The target is an acetyltransferase from *Lactococcus fujiensis*, and the sequence shown may be one domain of it. The binder is a nanobody of 126 residues. Residues of both are numbered sequentially along the chains shown.

Target sequence: MKKIFNVITKIKKNRIKKRFGRTGDNFDIATDIALIGGQYISVGNNFLCGARSTIGAWDTYASQKYTPEILIGDNVRINSDLYITAINRITIGNNVLLGRNILITDNSHGSGTEQDFQVAPSLRKLCSKGEVHIEDNVWIGNNAVVLPNVTIGESSIIGANSVVTKNIPPKSVAVGNPAHIVVK

Starting nanobody: QVQLVESGGGLVQAGDSLRLSCAASGRTLFIRAMAWFRQAPGKEREFVAAINTRGGSTYYADSVRGRFTISKDNAKNTVNLRMNSLKSEDTAIYYCAAKLLKNRGDEDDEGNYAYWGQGTQVTVSS

Predicted structure:
């Protein structure tokens, strides 16, 4: 029975891999992930993505069109329960470690205008205040949130349960909601 | 990382046309813009033209607008600079440069470009 399950799992993983626009060597992904817009998603070598993750590049929402991209470098490890969604562009560099239950988004339902307040949130078009870039060698702890228009500089550490609303300089440790630098 | 290799330089007469090419290799998916800069003898390096890899928006220095055309060949990760109506003032070493996605600064600021080619000489004789 183990041989049959291993073959089925490998077939499922290969079918998921083929839905990506580009993948590198040693691609590994849990079979229970949700993938939207895989043609807009590229990953490098040694990509590992754990269970229950959602990876979404949305080219359409509420009759609006977008040109999304999600670009992921080499040696990126995602533990589980990632929620990453793009209508604009999200990049993750090389050697990035993501903990469990992380949200990364470049978009929101509306932009907080008076016109938006007259429309139910689910009917508002998606807006992007800016791209999200997670540079090389970054470690993001469990349950962190990365909001639109944020660059997390190389080698930085984002503490567990943090909400990143602004750029984080390289080689920094940021914690809290909103996240702030704890080492100057 | 990203390697940039220029080609197409040479000696031409004033009024002639010339085409420069820049081939990018390595982590090219993380490039936001590619640009040409030039440095004439005894002068500071100056911006010539840039093109964004997404959407293809182009930017030109005033001194070359209308004469030079930057374009991108998506299939080959190559950016071309077609230089028409060349003048002696265009004589310079032309450098290809790449700006990464993380840099949101202006396309005409050389400080925003992380990777540079070796340069190719363009000489325009009278």
């Amino acid at each position: 029975m183990k041989k049959i399950f291993n073959v089925i799992t490998k077939i499922k993983k290969n079918r998921i891999k083929k839905r990506f626009g580009r993948t590198g060597d040693n691609f590994d992904i849990a079979t229970d992930i949700a993938l939207i817009g895989g043609q807009y998603i590229s990953v490098g070598n040694n990509f590992l993505c754990g269970a229950r993750s959602t990876i979404g590049a949305w080219d359409t929402y509420a009759s609006q069109k977008y040109t999304p991209e999600i670009l992921i470098g080499d040696n990126v490890r995602i533990n589980s329960d990632l929620y990453i969604t793009a209508i604009n562009r999200i990049t993750i560099g090389n050697n990035v470690l993501l903990g469990r239950n992380i949200l990364i988004t470049d978009n929101s339902h509306g932009s907080g205008t008076e016109q938006d307040f007259q429309v139910a949130p689910s009917l508002r078009k998606l807006c992007s205040k800016g791209e999200v870039h997670i540079e090389d060698n970054v470690w993001i702890g469990n349950n962190a949130v990365v909001l639109p228009n944020v660059t997390i500089g190389e080698s930085s550490i984002i503490g567990a349960n943090s909400v990143v609303t602004k750029n984080i300089p390289p080689k920094s440790v940021a914690v809290g909601n909103p996240a702030h630098i704890v080492v100057k | 990382q990203v390697q940039l290799v220029e080609s197409g330089g040479g000696l031409v007469q004033a009024g002639d046309s010339l085409r420069l090419s820049c081939a990018a290799s390595g982590r090219t998916l993380f490039i936001r813009a590619m640009a040409w800069f030039r440095q004439a003898p005894g002068k500071e390096r100056e911006f010539v033209a840039a093109i964004n890899t997404r959407g293809g928006s182009t930017y030109y220095a005033d001194s070359v607008r209308g004469r030079f055309t930057i374009s991108k060949d998506n299939a080959k990760n190559t950016v071309n600079l077609r230089m028409n109506s060349l003048k002696s003032e265009d004589t310079a070493i032309y450098y290809c440069a790449a700006k990464l996605l993380k840099n949101r600064g202006d396309e005409d600021d050389e400080g925003n470009y992380a990777y540079w080619g070796q340069g190719t000489q363009v000489t325009v004789s009278s």

Every structure and every binding effect described here was computed; the effects are plausible, but they remain predictions that no experiment has tested.

In the starting model, the nanobody sat on a surface built from strands and the loops beside them. From CDR1, Phe30 lay against an apolar patch of the target formed by Leu71, Ile72, Gly73 and Thr91, while Leu29 rested on the target's Arg22. Arg27 and Arg32 formed salt bridges with the target's Asp136 and Glu131, although Arg32 also lay close to the like charge of Arg89.

In CDR2, Arg54 hydrogen-bonded with Thr67 and Asn88 and lay along Arg89, another pairing of like charges. In CDR3, Leu101 covered Arg89 and Thr91, Lys102 formed a salt bridge with Glu135, and Arg104 hydrogen-bonded to the backbone of Glu131 and to Asn149. The target thus offered a greasy patch bordered by both acidic and basic residues.

## Step 1: p.Arg54Lys/p.Gly56Asp/p.Arg104Thr

This triple replacement, two changes in CDR2 and one in CDR3, was disfavored by the calculation, and the parent sequence stayed as it was. Arg54 had bonded with Thr67 and Asn88, and Arg104 with Glu131 and Asn149; Gly56 had no steady contact with the target. The variant could not be placed reliably, so its new contacts are unknown. Shortening Arg104 to a small, uncharged threonine may have cost hydrogen bonds, but the three changes came together and none can be singled out.

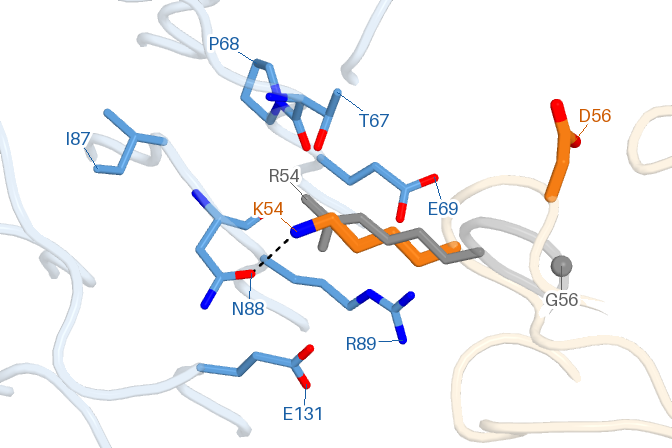
Close-up of p.Arg54Lys and p.Gly56Asp near target residues Thr67, Glu69, Asn88, Arg89 and Glu131, with the old side chains gray, the new ones orange and the target's residues blue. Dashes in these pictures mark polar contacts in a single prediction; the discussion ignores those that don't recur across predictions.

## Step 2: p.Leu101Ser

With this single CDR3 replacement the nanobody was less likely to bind, by the model, and it was not kept. Leu101 had lain against the target's Arg89 and Thr91. No dependable placement emerged for the serine variant. The likely reason is that serine is smaller and more polar than leucine, and so offers little apolar surface to cover those two residues.

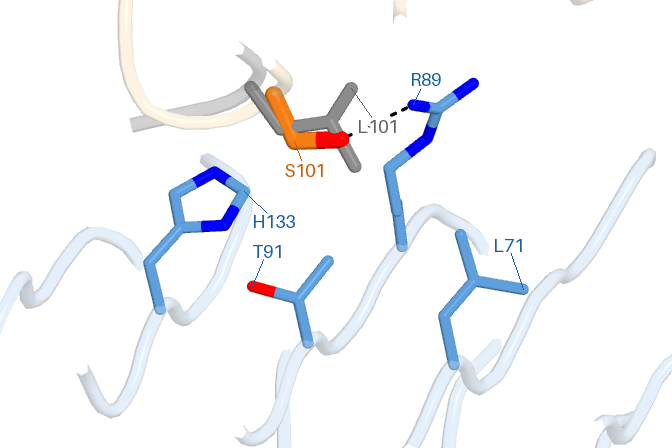
Close-up of p.Leu101Ser near target residues Leu71, Arg89, Thr91 and His133.

## Step 3: p.Arg54Asn

Asparagine in place of the CDR2 arginine was disfavored by the calculation, leaving the parent sequence unchanged. Arg54 had reached Thr67 and Asn88 through hydrogen bonds and had lain along Arg89. Asparagine can still form hydrogen bonds, but it is shorter, which probably limited how much of this it could replace. The model was too uncertain to show which contacts, if any, survived.

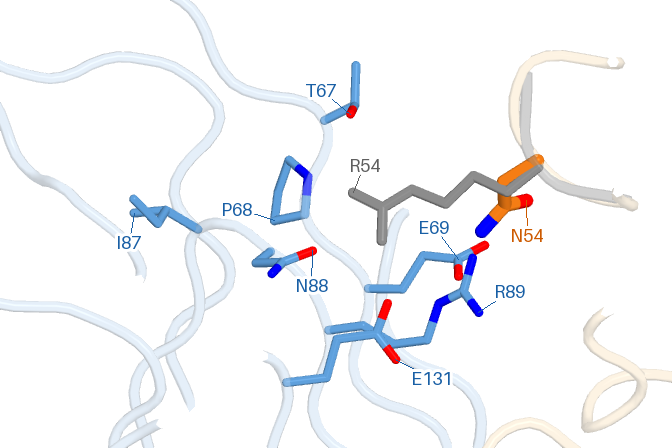
Close-up of p.Arg54Asn, laid onto the earlier design's pose, near target residues Thr67, Glu69, Asn88, Arg89 and Glu131.

## Step 4: p.Arg104Tyr

Tyrosine at this CDR3 position was less likely to bind, by the model, and Arg104 was retained. The arginine had hydrogen-bonded to the backbone of Glu131 and to Asn149 on the target. Tyrosine is bulky and aromatic and has no positive charge to set near an acidic residue, so it was probably a poor substitute here. Its own position could not be read with confidence.

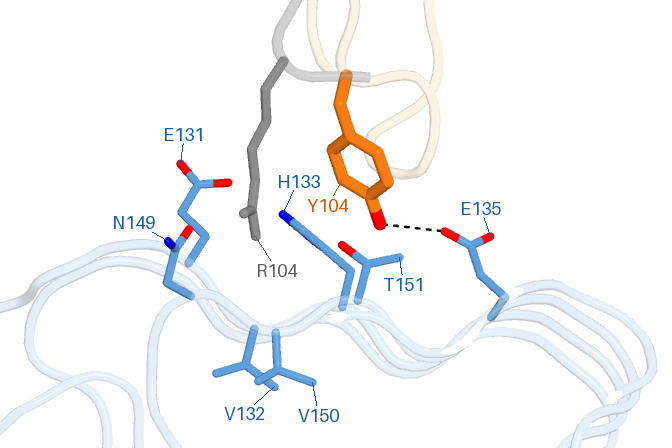
Close-up of p.Arg104Tyr near target residues Glu131, His133, Glu135 and Asn149.

## Step 5: p.Arg27Lys/p.Phe30Met/p.Leu101Tyr

These three replacements, two in CDR1 and one in CDR3, were together disfavored by the calculation, and none was carried forward. In the parent sequence Arg27 paired with Asp136, Phe30 covered the patch from Leu71 to Gly73 along with Thr91, and Leu101 lay on Arg89 and Thr91. Again, the variant had no trustworthy placement. Losing the flat aromatic ring of Phe30 may have mattered, but the lysine and the tyrosine are equally open to suspicion.

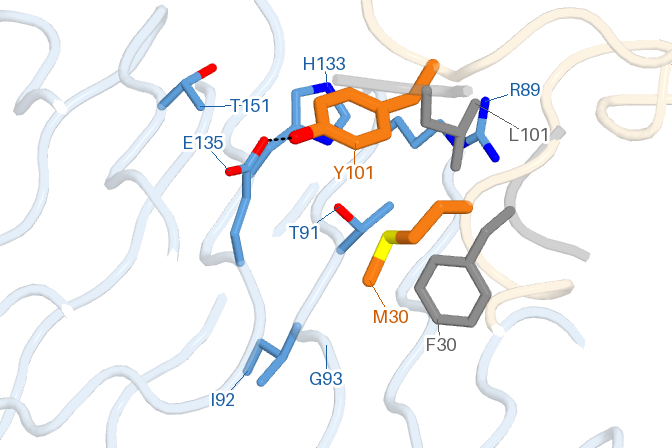
Close-up of p.Phe30Met and p.Leu101Tyr near target residues Arg89, Thr91, Ile92, His133 and Glu135.

## Step 6: p.Leu101Val

Valine at position 101 was favored by the calculation, and the replacement was carried into the parent sequence. Val101 kept the contacts of Leu101 with the target's Arg89 and Thr91. Around it, Leu29 moved from Arg22 to Ser42 and Leu71, and Arg54 gained contact with Glu69 but lost a hydrogen bond to Thr67; Lys102 no longer lay along Glu135. Valine is apolar like leucine but smaller, so it may have preserved the greasy contact while letting its neighbors settle differently.

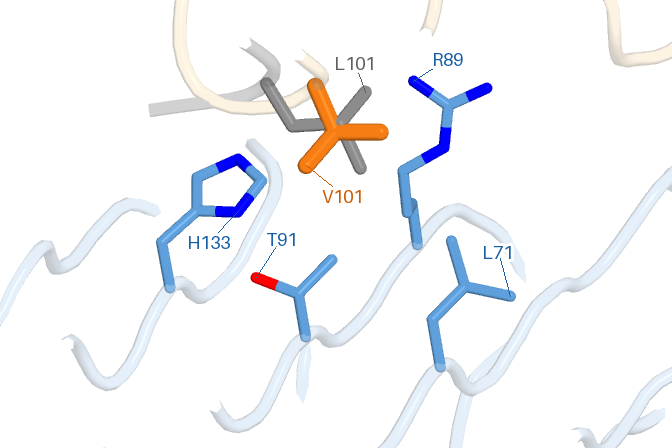
Close-up of p.Leu101Val near target residues Leu71, Arg89, Thr91 and His133.

## Step 7: p.Arg54Ala

Cutting the CDR2 arginine back to alanine was strongly disfavored by the calculation, and the parent sequence stood. In that parent, Arg54 hydrogen-bonded to Asn88 and to the backbone of Thr67, lay against Thr67, Glu69 and Arg89, and formed a salt bridge with Glu131. Alanine is small and uncharged, with nothing in its side chain to form a hydrogen bond or a salt bridge, which is the probable cause of the large loss. No reliable placement was available to confirm it.

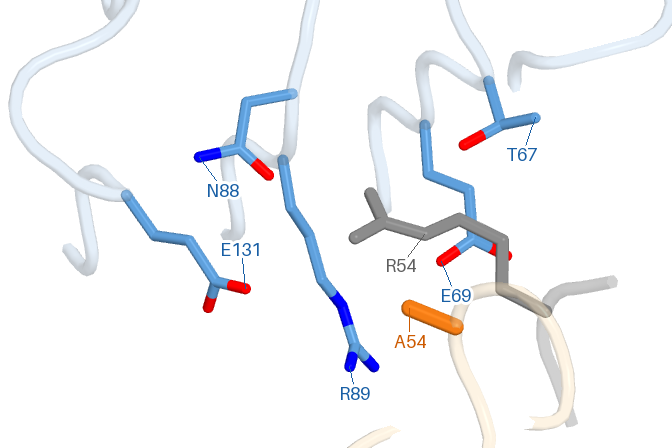
Close-up of p.Arg54Ala near target residues Thr67, Glu69, Asn88, Arg89 and Glu131.

## Step 8: p.Leu29Asp/p.Phe30Leu/p.Lys102Arg

With two CDR1 changes and one in CDR3, the nanobody became much less likely to bind, by the model, and all three were dropped. Leu29 had touched Ser42 and Leu71, Phe30 had covered the apolar patch out to Ile92, and Lys102 had paired with Glu135. Replacing phenylalanine with leucine removed the aromatic ring, a possible contributor to the loss. The replacements were not separated, though, and the variant's contacts could not be resolved.

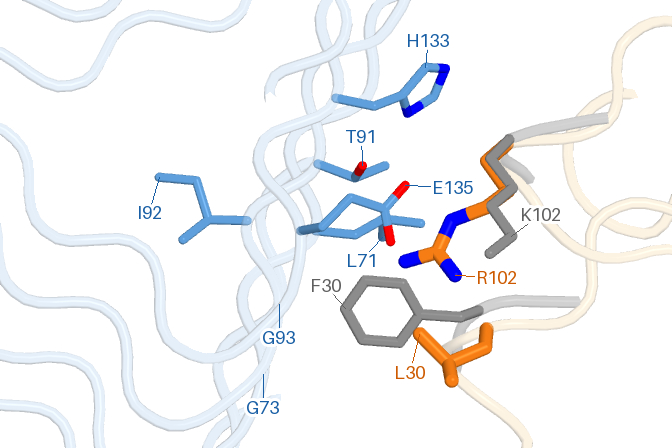
Close-up of p.Lys102Arg and p.Phe30Leu, laid onto the earlier design's pose, near target residues Leu71, Gly73, Thr91, Ile92 and Glu135.

## Step 9: p.Arg104Ser

Serine at position 104 left predicted binding about the same, and the parent sequence kept its arginine. Arg104 had lain against Glu131, hydrogen-bonding to that residue's backbone and to Asn149, whereas Ser104 had no steady contact with the target. Those contacts therefore seem to have contributed little overall. Serine is also much smaller than the tyrosine tried earlier, so bulk may matter more here than lost hydrogen bonds.

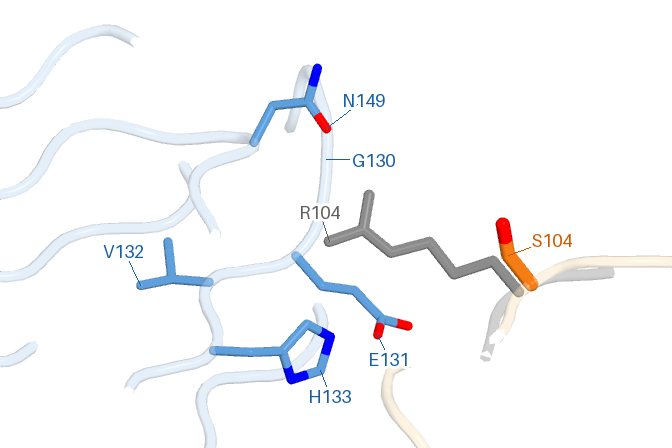
Close-up of p.Arg104Ser near target residues Glu131, His133 and Asn149.

## Step 10: p.Phe30Trp

The larger aromatic residue in CDR1 was favored by the calculation, and Trp30 entered the parent sequence. It stayed on the target's Leu71, Ile72 and Gly73, although the contacts Phe30 had made with Thr91 and Ile92 were no longer seen. Nearby, Leu29 returned to Arg22 and gave up Ser42, Lys102 regained Glu135, and Arg54 lost Glu69. Tryptophan's broad aromatic surface probably suits this apolar patch, even with fewer residues touched.

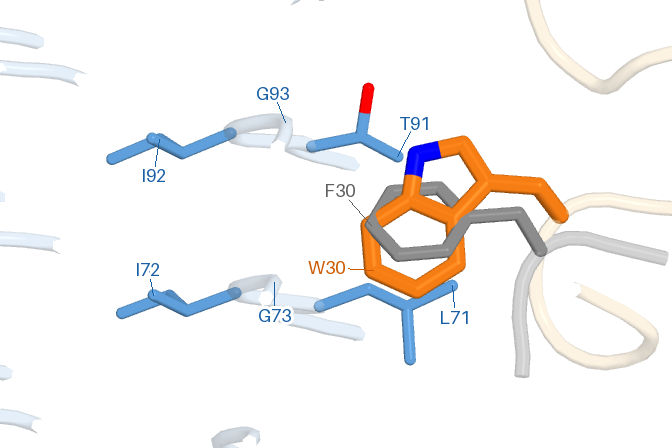
Close-up of p.Phe30Trp near target residues Leu71, Ile72, Gly73, Thr91 and Ile92.

## Step 11: p.Arg54Ser

Serine at position 54 was strongly disfavored by the calculation, so the arginine remained. In this parent sequence Arg54 hydrogen-bonded to both the backbone and the side chain of Asn88 and lay along Arg89, despite the like charge. Serine is polar but short, and it probably could not span the same ground. The model gave no confident position from which to check.

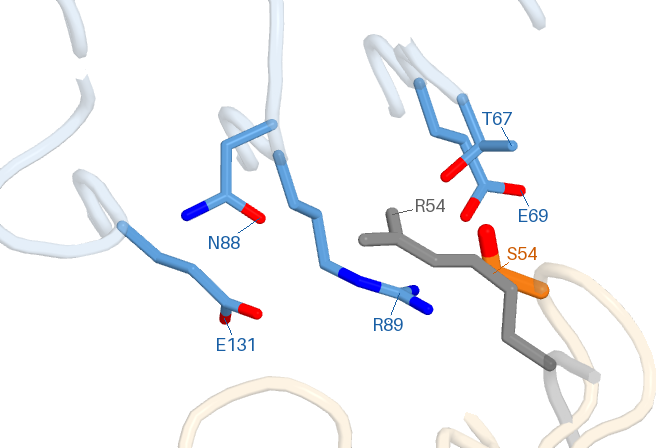
Close-up of p.Arg54Ser near target residues Thr67, Glu69, Asn88, Arg89 and Glu131.

## Step 12: p.Asn52Gln/p.Arg54Lys/p.Arg104Gln

This set, two CDR2 replacements and one in CDR3, was more likely to bind, by the model, and all three joined the parent sequence. Lys54 exchanged the arginine's bonds with Asn88 for hydrogen bonds to Thr67 and its backbone, and lay against Thr67, Glu69 and Arg89. Gln104 kept only its contact with Glu131, and position 52 touched nothing steadily before or after.

There were losses too: Arg27 gave up its salt bridge with Asp136, and Val101 its contacts with His133, including a backbone hydrogen bond. Lysine's length and charge plausibly kept position 54 engaged, but the gain belongs to the set.

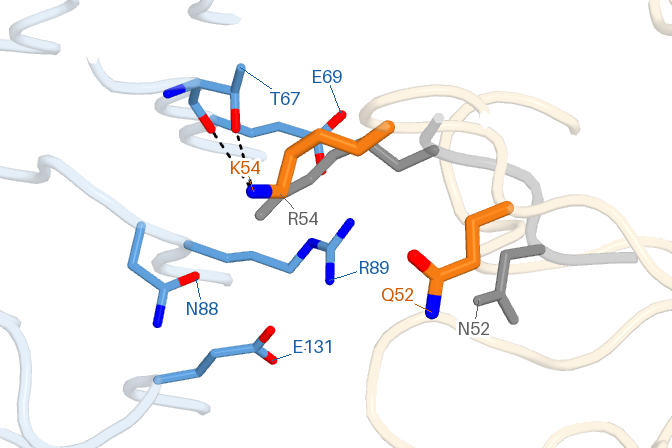
Close-up of p.Arg54Lys and p.Asn52Gln near target residues Thr67, Glu69, Asn88, Arg89 and Glu131.

## Step 13: p.Leu29Glu/p.Ala33Thr/p.Leu100Pro

Two CDR1 replacements and one in CDR3 were together favored by the calculation, and all were carried forward. Leu29 had only lain against the target's Arg22; Glu29 formed a salt bridge with it and also touched Leu71. Opposite charges make this an attractive explanation, but Thr33 and Pro100, like the residues they replaced, had no steady contact, and their share is unknown. Arg27 also gained a salt bridge with Asp74, while Val101 lost Thr91.

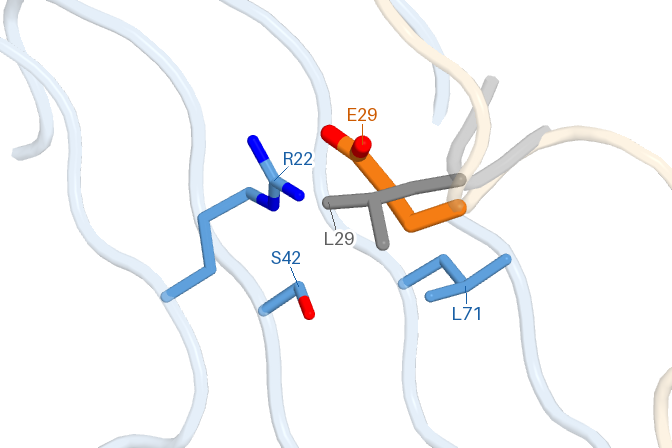
Close-up of p.Leu29Glu near target residues Arg22, Ser42 and Leu71.

## Step 14: p.Lys54Asn

Asparagine in place of the new CDR2 lysine was disfavored by the calculation, and Lys54 was kept. This time the contacts could be read: Asn54 still hydrogen-bonded to the backbone of Thr67 and lay against that residue, but it no longer reached Glu69 or Arg89. The shorter, uncharged side chain probably explains the narrower footprint and the weaker prediction.

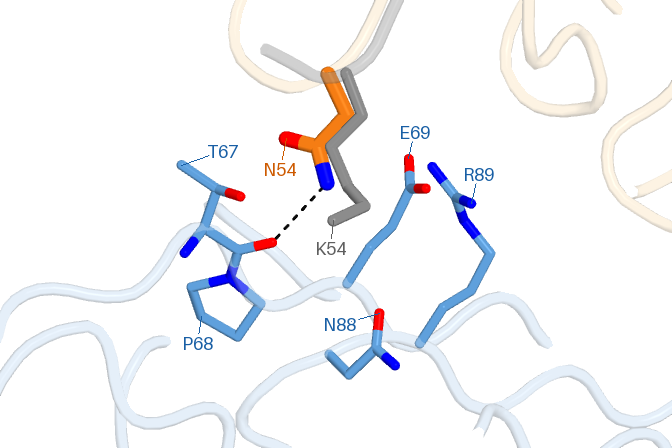
Close-up of p.Lys54Asn near target residues Thr67, Glu69, Asn88 and Arg89.

## Step 15: p.Lys54Thr

Threonine at the same position was also less likely to bind, by the model, and the parent sequence did not change. Thr54 merely touched the target's Thr67; the hydrogen bonds to that residue, and the contacts with Glu69 and Arg89, were gone. Like asparagine, threonine is probably too short to cover what lysine covered.

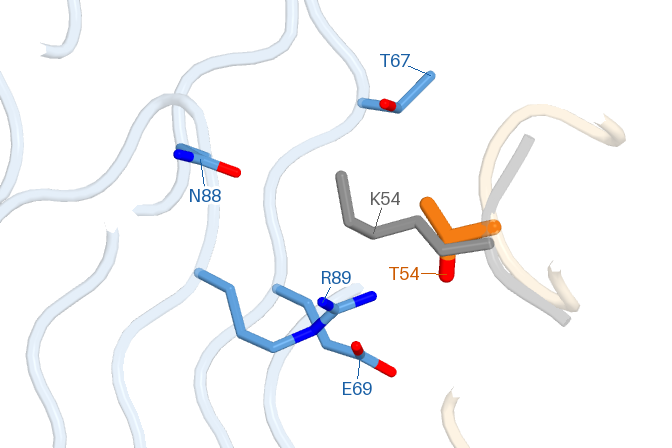
Close-up of p.Lys54Thr near target residues Thr67, Glu69, Asn88 and Arg89.

## Step 16: p.Arg27Lys/p.Arg32Thr/p.Val101Tyr

These replacements, two in CDR1 and one in CDR3, were together strongly disfavored by the calculation and were not adopted. Arg27 had paired with Asp74, Arg32 with Glu131, and Val101 had lain on Leu71 and Arg89. Threonine carries no charge, so the salt bridge to Glu131 could not survive, which may account for part of the loss. The variant had no reliable placement, and the blame cannot be divided.

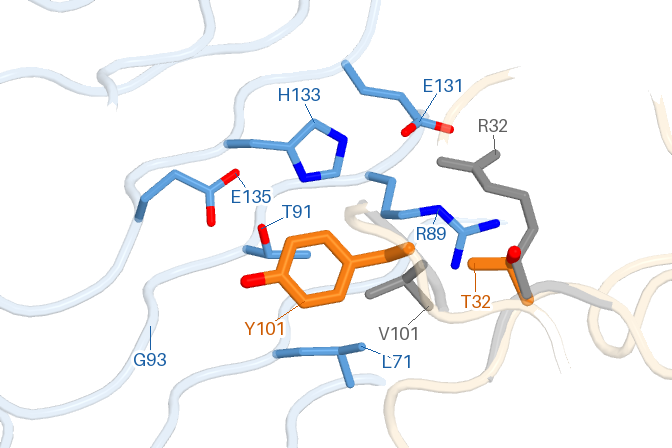
Close-up of p.Val101Tyr and p.Arg32Thr, laid onto the earlier design's pose, near target residues Leu71, Arg89, Thr91, Glu131 and His133.

## The final design

The best design was the parent sequence established at step 13. It differed from the start by p.Leu29Glu/p.Phe30Trp/p.Ala33Thr/p.Asn52Gln/p.Arg54Lys/p.Leu100Pro/p.Leu101Val/p.Arg104Gln, and was predicted to bind far better, with moderate confidence in its modelled interface.

Final nanobody: QVQLVESGGGLVQAGDSLRLSCAASGRTEWIRTMAWFRQAPGKEREFVAAIQTKGGSTYYADSVRGRFTISKDNAKNTVNLRMNSLKSEDTAIYYCAAKPVKNQGDEDDEGNYAYWGQGTQVTVSS

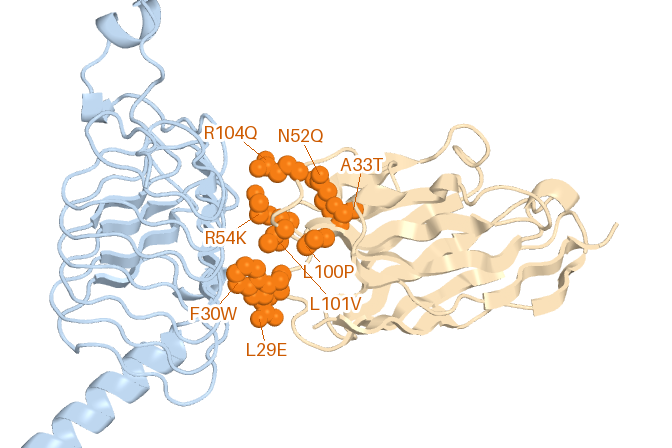
The whole final complex, with the target pale blue, the nanobody pale orange and the side chains that differ from the start shown as orange spheres.

## What this target wants from a binder

The predictions favor a broad aromatic side chain at position 30, set against the target's Leu71, Ile72 and Gly73. Tryptophan improved on phenylalanine in a direct comparison; methionine and leucine appeared only in losing combinations, so the case against them is weaker.

Position 54 gave the clearest lesson. It favors a long, positively charged side chain that can bond with Thr67 or Asn88 and lie along Glu69 or Arg89. Asparagine, serine, alanine and threonine each lost when tried alone. Whether lysine truly beats arginine is unsettled, because it arrived with other changes.

Position 101 favors a compact apolar residue against Arg89: valine surpassed leucine, and serine fell short. Tyrosine fared badly there, but only in company. At position 29, glutamate facing the target's Arg22 is promising though not isolated, and the failed set containing aspartate shows that an acidic residue there is no guarantee.

Arg27, Arg32 and Lys102 are best kept opposite the target's acidic residues, though no replacement at these positions was tested alone. Position 104 appears tolerant of small or polar side chains, but tyrosine is best avoided. The changes at positions 33, 52, 56 and 100 touched nothing steadily or could not be read, so they offer no firm rule.